# Designing a minibinder against a DUF5678 domain-containing protein

The target is a DUF5678 domain-containing protein.

Target sequence: MNKMKGISMDVQENLLELEDMDRWYTEHFDELVDKYPGKTIAVVNEKIVAIEETEKMAYQIAQQFHPDSTPLVVYIPINEELECLL

Starting binder sequence: SKEKMLKYYEKTLKELEEEYKEKGGEEVEVAIIIVKIIIKVLKTPDEELKEAIKESRKEFVEIMEQISEDVIQGVFQYSSQAFTIFIILEKSQ

A model of the two together, with the target as the first chain:
Amino acid sequence: MNKMKGISMDVQENLLELEDMDRWYTEHFDELVDKYPGKTIAVVNEKIVAIEETEKMAYQIAQQFHPDSTPLVVYIPINEELECLL
Amino acid sequence: SKEKMLKYYEKTLKELEEEYKEKGGEEVEVAIIIVKIIIKVLKTPDEELKEAIKESRKEFVEIMEQISEDVIQGVFQYSSQAFTIFIILEKSQ
């Protein structure tokens, strides 16, 4: 109806997707550190759609296959980085 | 350690603020906001940390939903760091 006066569908989807992606990343963090240390992943709809060396590469692949979605793009630390940060 | 992380992000914040004064730009402005959220959480005492992270996650999500995808791409480094830091600090509880 009047998209400019309410929450647009795109804005609503981004809010829900980001909260879901945050929860997904939190729930899978230990597994990701075990399986993909030092890699950058892109996640769409709770699925890893790219595993790359950089955020830009992961984003580009995710956009190629899911152009209408904003992926979660996160670098997975190596254990040495986790130990230093903690 | 929290202290090393705090020192790193306080230095990062100073650098970003200088860049913003010279060039401006929404990407730098958002990066400053994200780094400030990280610093706030790192400065929070342990007994208040769980609630502070909850509030900071909400604040972070609200900011990210308000910016364009081009800006999101520009701050991936900082948004990735924020997500990871929230997890690491929650696990230390």

All structures and outcomes below are predictions from a model, and none has been checked in the laboratory.

## Around the target's D22 and D30

The first candidate carries the mutation K91->H in binder helix 4, and predicted affinity decreases sharply. K91 forms a salt bridge with target D30, whereas with histidine the model finds no reliable arrangement of the complex. Histidine is shorter and mostly uncharged at neutral pH, so it probably cannot replace that ion pair. The starting design remains the running best.

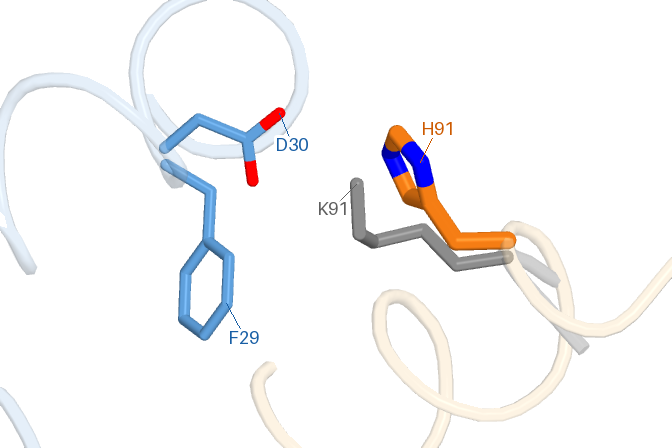
K91->H laid onto the earlier pose near target F29 and D30, with the old side chain gray, the new one orange and target residues blue. Each close-up shows one of several predicted models, with close polar atoms joined by dashes; some don't hold up in repeat predictions, and the text doesn't count them.

With R57->Y in helix 3, the binder is less likely to bind, by the model. Arginine makes a salt bridge with target D22 and a hydrogen bond to T26. Tyrosine hydrogen-bonds to D22 and lies against it and target L18, but offers no positive charge. The binder also shifts: helix 3 gains contacts with target V11, N14 and L15, while helix 4 loses some with V73, Y25 and F29. Both the missing charge and the shift may contribute, and R57 stays.

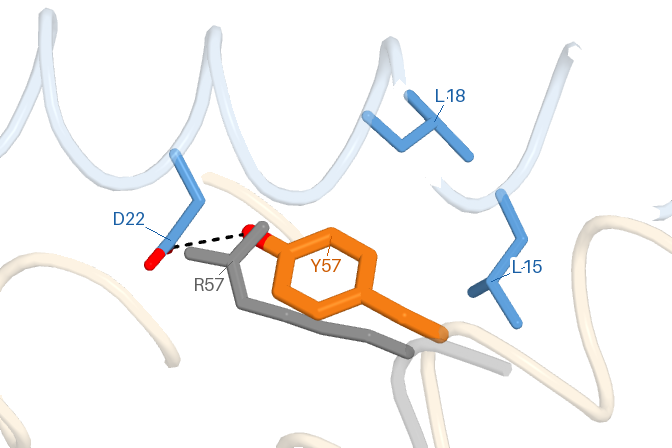
R57->Y near target L15, L18 and D22, with the old binder laid onto the new pose.

The mutation I88->Y, in helix 4, causes a large decrease in predicted affinity. Isoleucine nestles among target L82, L85 and L86, and the tyrosine variant cannot be placed with any certainty. This leucine cluster plausibly suits a compact aliphatic group better than a long ring with a polar tip.

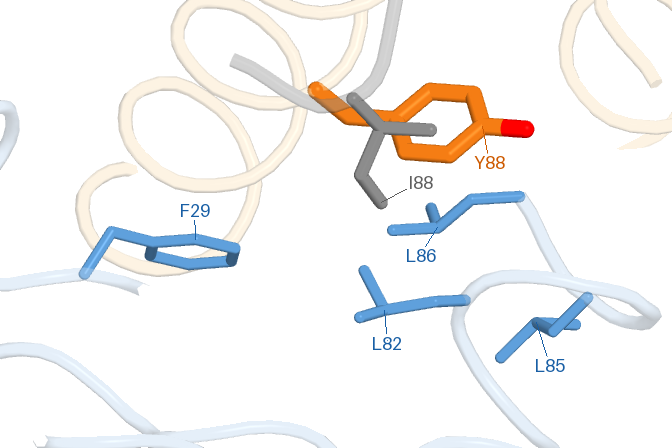
I88->Y beside target F29, L82, L85 and L86.

## The target's L18 patch and the V73–Y75 strand

The next candidate makes V61->L in helix 3, and predicted affinity increases greatly. Valine touches target L18, while leucine keeps that contact and also reaches E19. Its longer reach may improve the fit between the helices, and leucine generally favors a helical backbone more than valine does. This candidate becomes the running best.

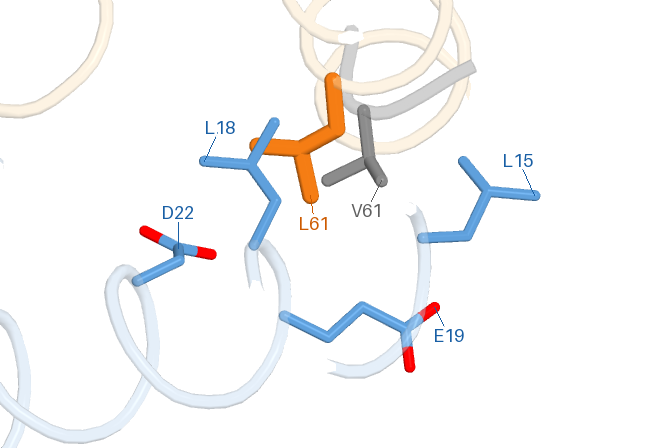
V61->L facing target L15, L18, E19 and D22.

S80->N, in helix 4, makes the binder far less likely to bind, by the model. Serine hydrogen-bonds to the backbone of target Y75, but with asparagine no dependable binding mode emerges. Asparagine can form hydrogen bonds too, so the likely difficulty is fitting a larger group so close to the strand.

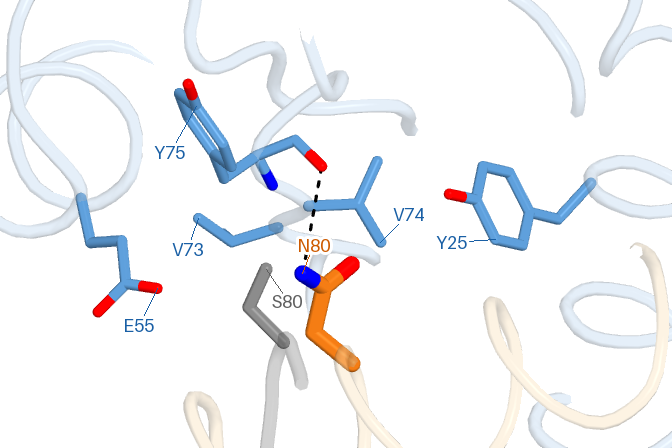
S80->N among target Y25, E55, V73, V74 and Y75.

One helical turn away, F76->L increases predicted affinity. Phenylalanine and leucine both rest against target E55, Y59 and V73, so the contacts alone do not explain the gain. The smaller, more flexible hydrophobic group may simply settle there more easily. L76 joins L61 in the running best.

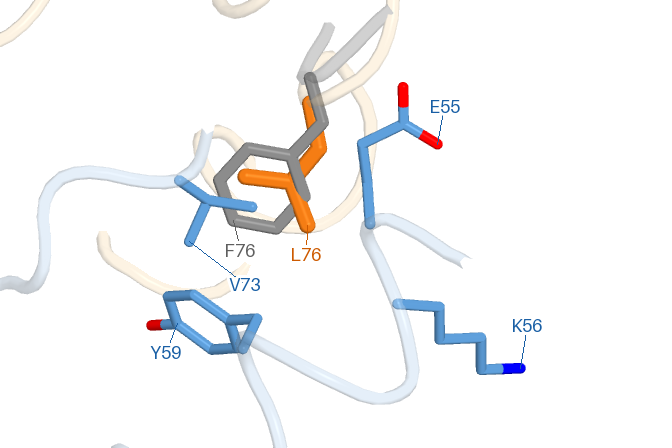
F76->L with target E55, K56, Y59 and V73.

For S80->E, predicted affinity falls steeply. The serine that bonds to the target's Y75 backbone is gone, and the model offers no trustworthy complex in its place. Glutamate is much longer and would bring a negative charge near target E55, either of which could interfere.

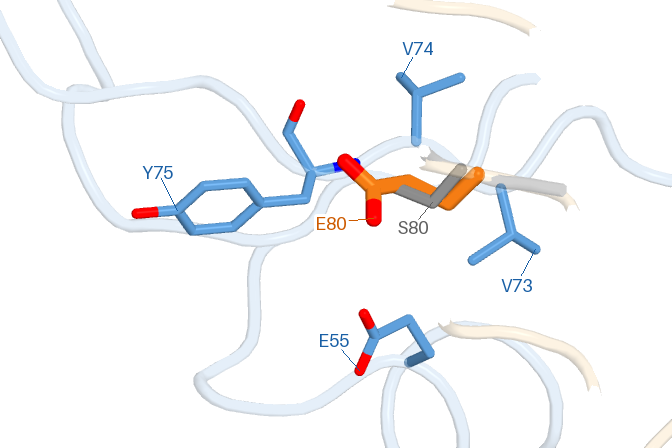
S80->E beside target E55 and the V73–Y75 strand.

The shorter acid, S80->D, also gives a large decrease in predicted affinity. Aspartate keeps the hydrogen bond to the target's Y75 backbone and presses against V74 and E55, placing like charges close together. Keeping that bond is therefore not enough. Repulsion may hurt both acids, but since neutral asparagine also fares badly, limited room is the simplest shared explanation. S80 is retained.

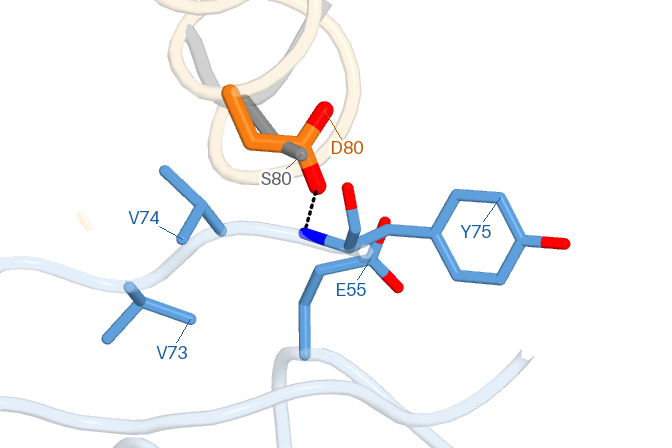
S80->D with target E55, V73, V74 and Y75.

## The surface around target Y59

The candidate with Q73->E, in helix 4, leaves predicted affinity about the same. Glutamine and glutamate each lie against target Y59 and hydrogen-bond to Q60, and the variant adds a backbone hydrogen bond between binder E69 and target Y59. The similar shapes seem to serve equally well despite the change in charge. The running best keeps Q73.

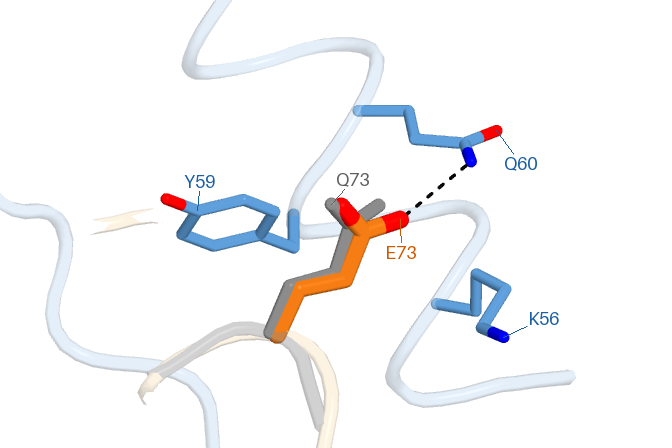
Q73->E near target K56, Y59 and Q60.

With E69->P, at the beginning of helix 4, binding is about as likely as before, by the model. The glutamate's hydrogen bond to target Q63 gives way to a backbone hydrogen bond with Y59. Proline is often tolerated in the first turn of a helix, which may be why the exchange costs nothing evident. It is not carried forward.

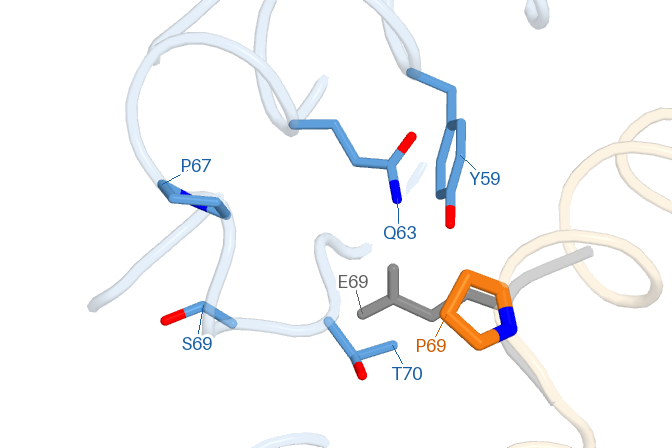
E69->P among target Y59, Q63, P67, S69 and T70.

I72->E, a turn further along, makes no appreciable difference to predicted affinity. Isoleucine only grazes target Y59 and T70, whereas glutamate leans on Y59 and hydrogen-bonds to it. The new bond may merely repay the cost of drawing a charged group partly out of water. The binder keeps I72.

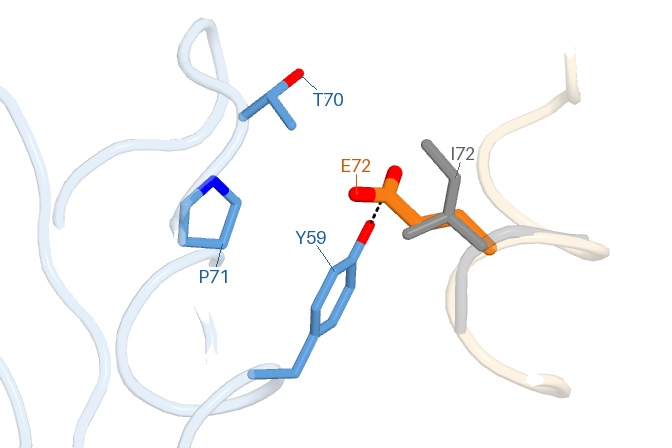
I72->E next to target Y59, T70 and P71.

The mutation L76->D leaves the binder much less likely to bind, by the model. Leucine covers target E55, Y59 and V73, while the aspartate variant has no well-defined bound position. A short acid would remove hydrophobic surface and put a negative charge beside E55. Taken with the phenylalanine comparison, this suggests a site for a medium-sized nonpolar side chain.

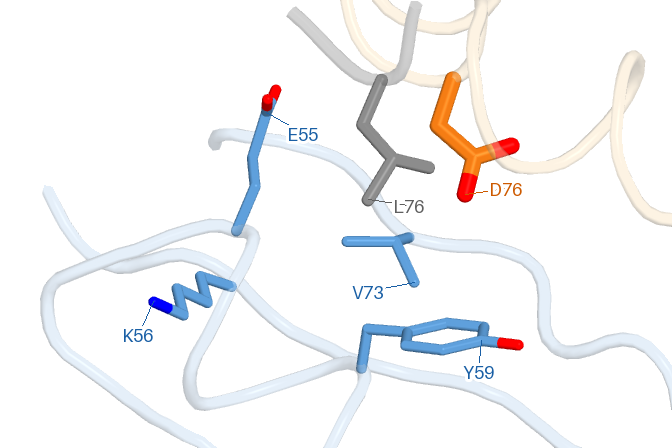
L76->D facing target E55, K56, Y59 and V73.

## Along the target's helical stretch from V11 to F29

Back in helix 3, L61->A decreases predicted affinity. In the running best, leucine spans target L18, E19 and D22, but alanine reaches only L18. Binder R57 gains some packing against D22, without making up the difference. Since alanine is an excellent helix former, lost side-chain bulk is a likelier cause than a weakened helix.

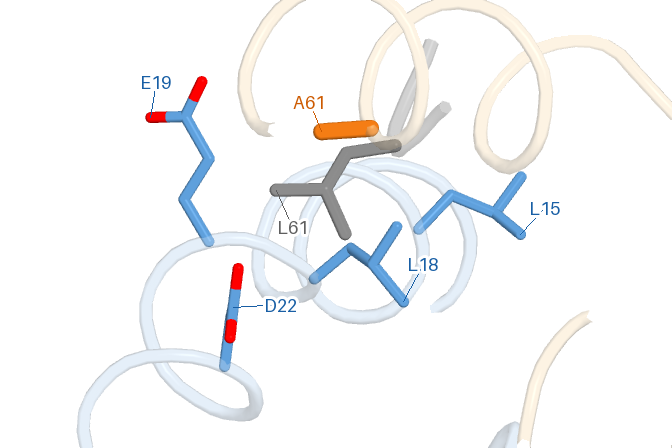
L61->A opposite target L15, L18, E19 and D22.

The candidate carrying I87->F in helix 4 shows a sharp drop in predicted affinity. Isoleucine fits against target Y25, T26 and F29, and phenylalanine retains only Y25. Its neighbors are affected too: binder F83 loses contact with Y25, and binder T84 loses both its hydrogen bond to Y25 and its contact with F29. The ring appears too bulky here, disturbing the fit of the surrounding helix face.

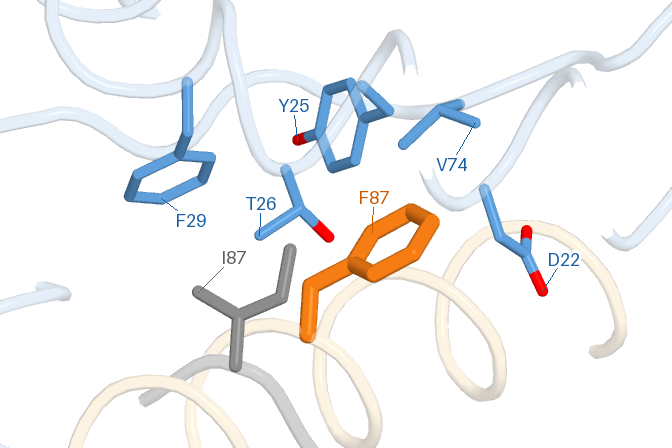
I87->F among target D22, Y25, T26, F29 and V74.

With E65->A in helix 3, the binder is more likely to bind, by the model. Glutamate lies across target V11, N14 and L15. Alanine keeps N14 and L15 and adds a backbone hydrogen bond with N14. Elsewhere, binder R57, M64 and Q66 gain packing against target D22, L18 and V11, respectively. A small, helix-favoring residue may let the helices sit more snugly along their length. A65 is carried forward with L61 and L76.

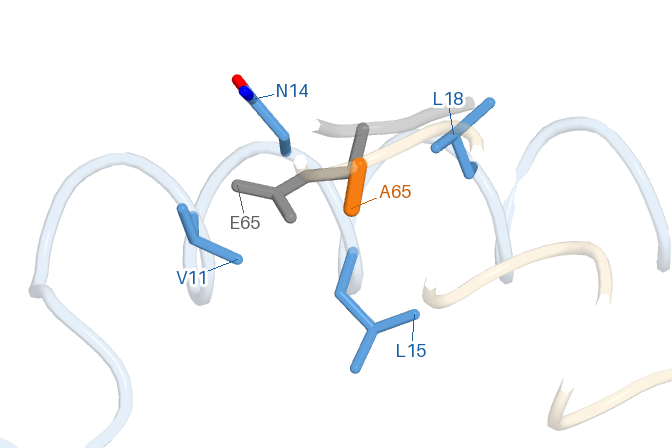
E65->A alongside target V11, N14, L15 and L18.

## The interface rim and the middle of binder helix 3

Q77->E, in helix 4, leaves predicted affinity essentially unchanged. Either side chain makes only glancing contact with target E55, and binder S80 picks up a contact with E55 in the variant. Unlike the acids at binder positions 76 and 80, this one probably has room to keep its charge in water. Q77 stays.

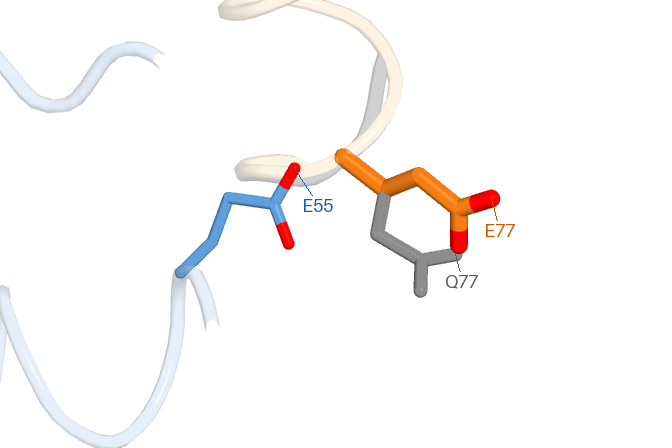
Q77->E near target E55.

For E62->H in helix 3, predicted affinity again holds steady. Glutamate contacts target L15, whereas histidine contacts I7, nearer the target's N-terminus, and binder S80 again gains contact with target E55. One peripheral contact seems to substitute for another, and the running best keeps E62.

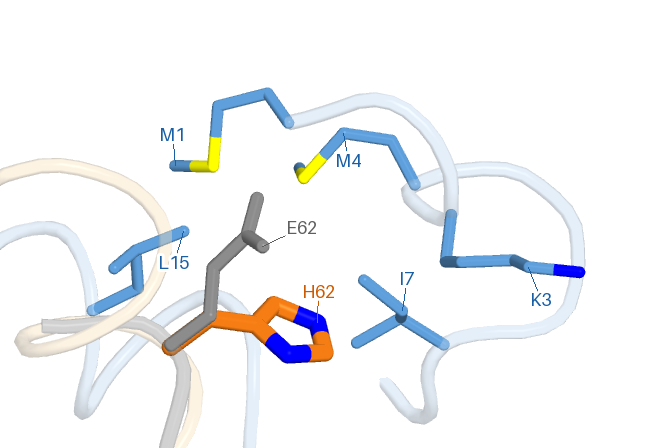
E62->H with target M1, K3, M4, I7 and L15.

The candidate with L61->T is about as likely to bind as the running best, by the model. Threonine touches only target L18, giving up leucine's contacts with E19 and D22. Valine and alanine are limited to L18 as well, yet both compare poorly with leucine, so the contacts do not account for this result. Threonine is tested with A65 present, which may make the reach of position 61 less important, although no candidate isolates that effect. L61 is kept.

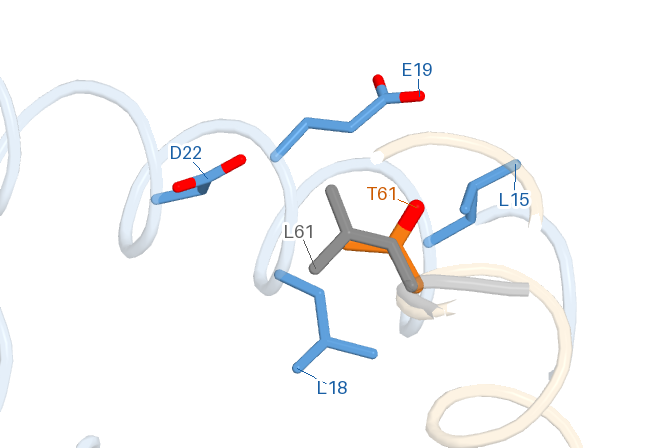
L61->T beside target L15, L18, E19 and D22.

In helix 1, M5->R produces no clear change in predicted affinity. Methionine rests on target L85, and arginine rests on the neighboring L86 instead. Arginine's hydrocarbon stem can plausibly provide similar packing while its charged end stays solvated. The mutation is not adopted.

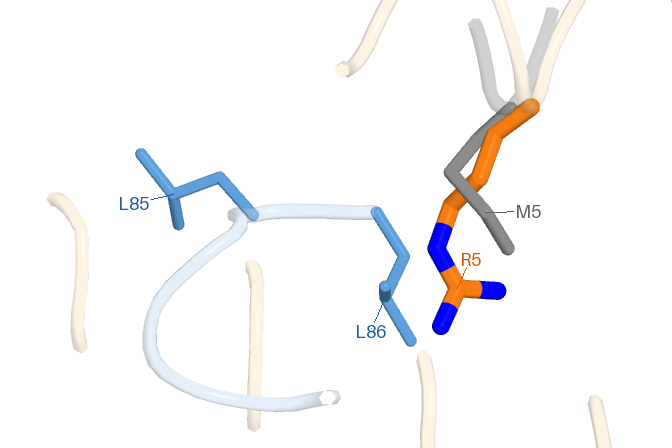
M5->R next to target L85 and L86.

## The whole interface

The best design overall combines V61->L, E65->A and F76->L, and its predicted affinity is far higher than that of the starting design.

Final binder sequence: SKEKMLKYYEKTLKELEEEYKEKGGEEVEVAIIIVKIIIKVLKTPDEELKEAIKESRKEFLEIMAQISEDVIQGVLQYSSQAFTIFIILEKSQ

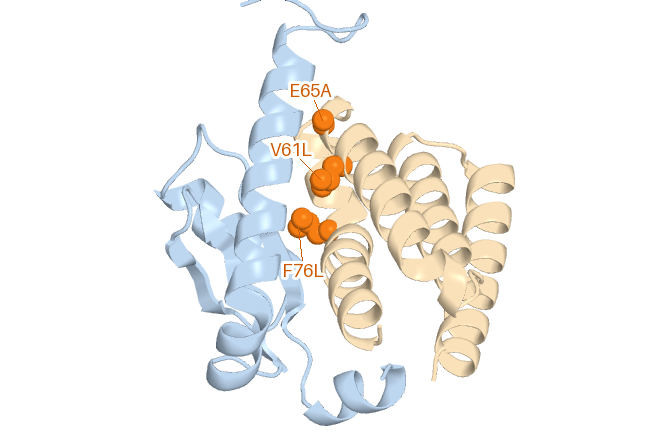
The final complex, with the target pale blue, the binder pale orange and the changed side chains L61, A65 and L76 as orange spheres.

The predictions favor a binder whose helix 4 presents closely sized side chains to the target. Position 76 does best with leucine against target E55, Y59 and V73. Position 80 favors a small serine that bonds to the backbone of target Y75. Isoleucine suits both position 87, against target Y25, T26 and F29, and position 88, against the target's C-terminal leucines. Binder F83 and T84 also sit within this modelled face, though no candidate tests alternatives to them.

On helix 3, the predictions favor leucine at 61 over target L18, with threonine comparable in the design containing A65, and a small alanine at 65 next to target N14 and L15. They also favor long, positively charged residues opposite the target's aspartates, with binder R57 pairing with D22 and, on helix 4, K91 pairing with D30.

Binder positions 5, 62, 69, 72, 73 and 77 each tolerate the substitution tried, without a predicted gain. The changes to avoid, by the model, are aromatic rings at 87 or 88, larger or acidic residues at 80, an acid at 76, and loss of the positive charge at 57 or 91.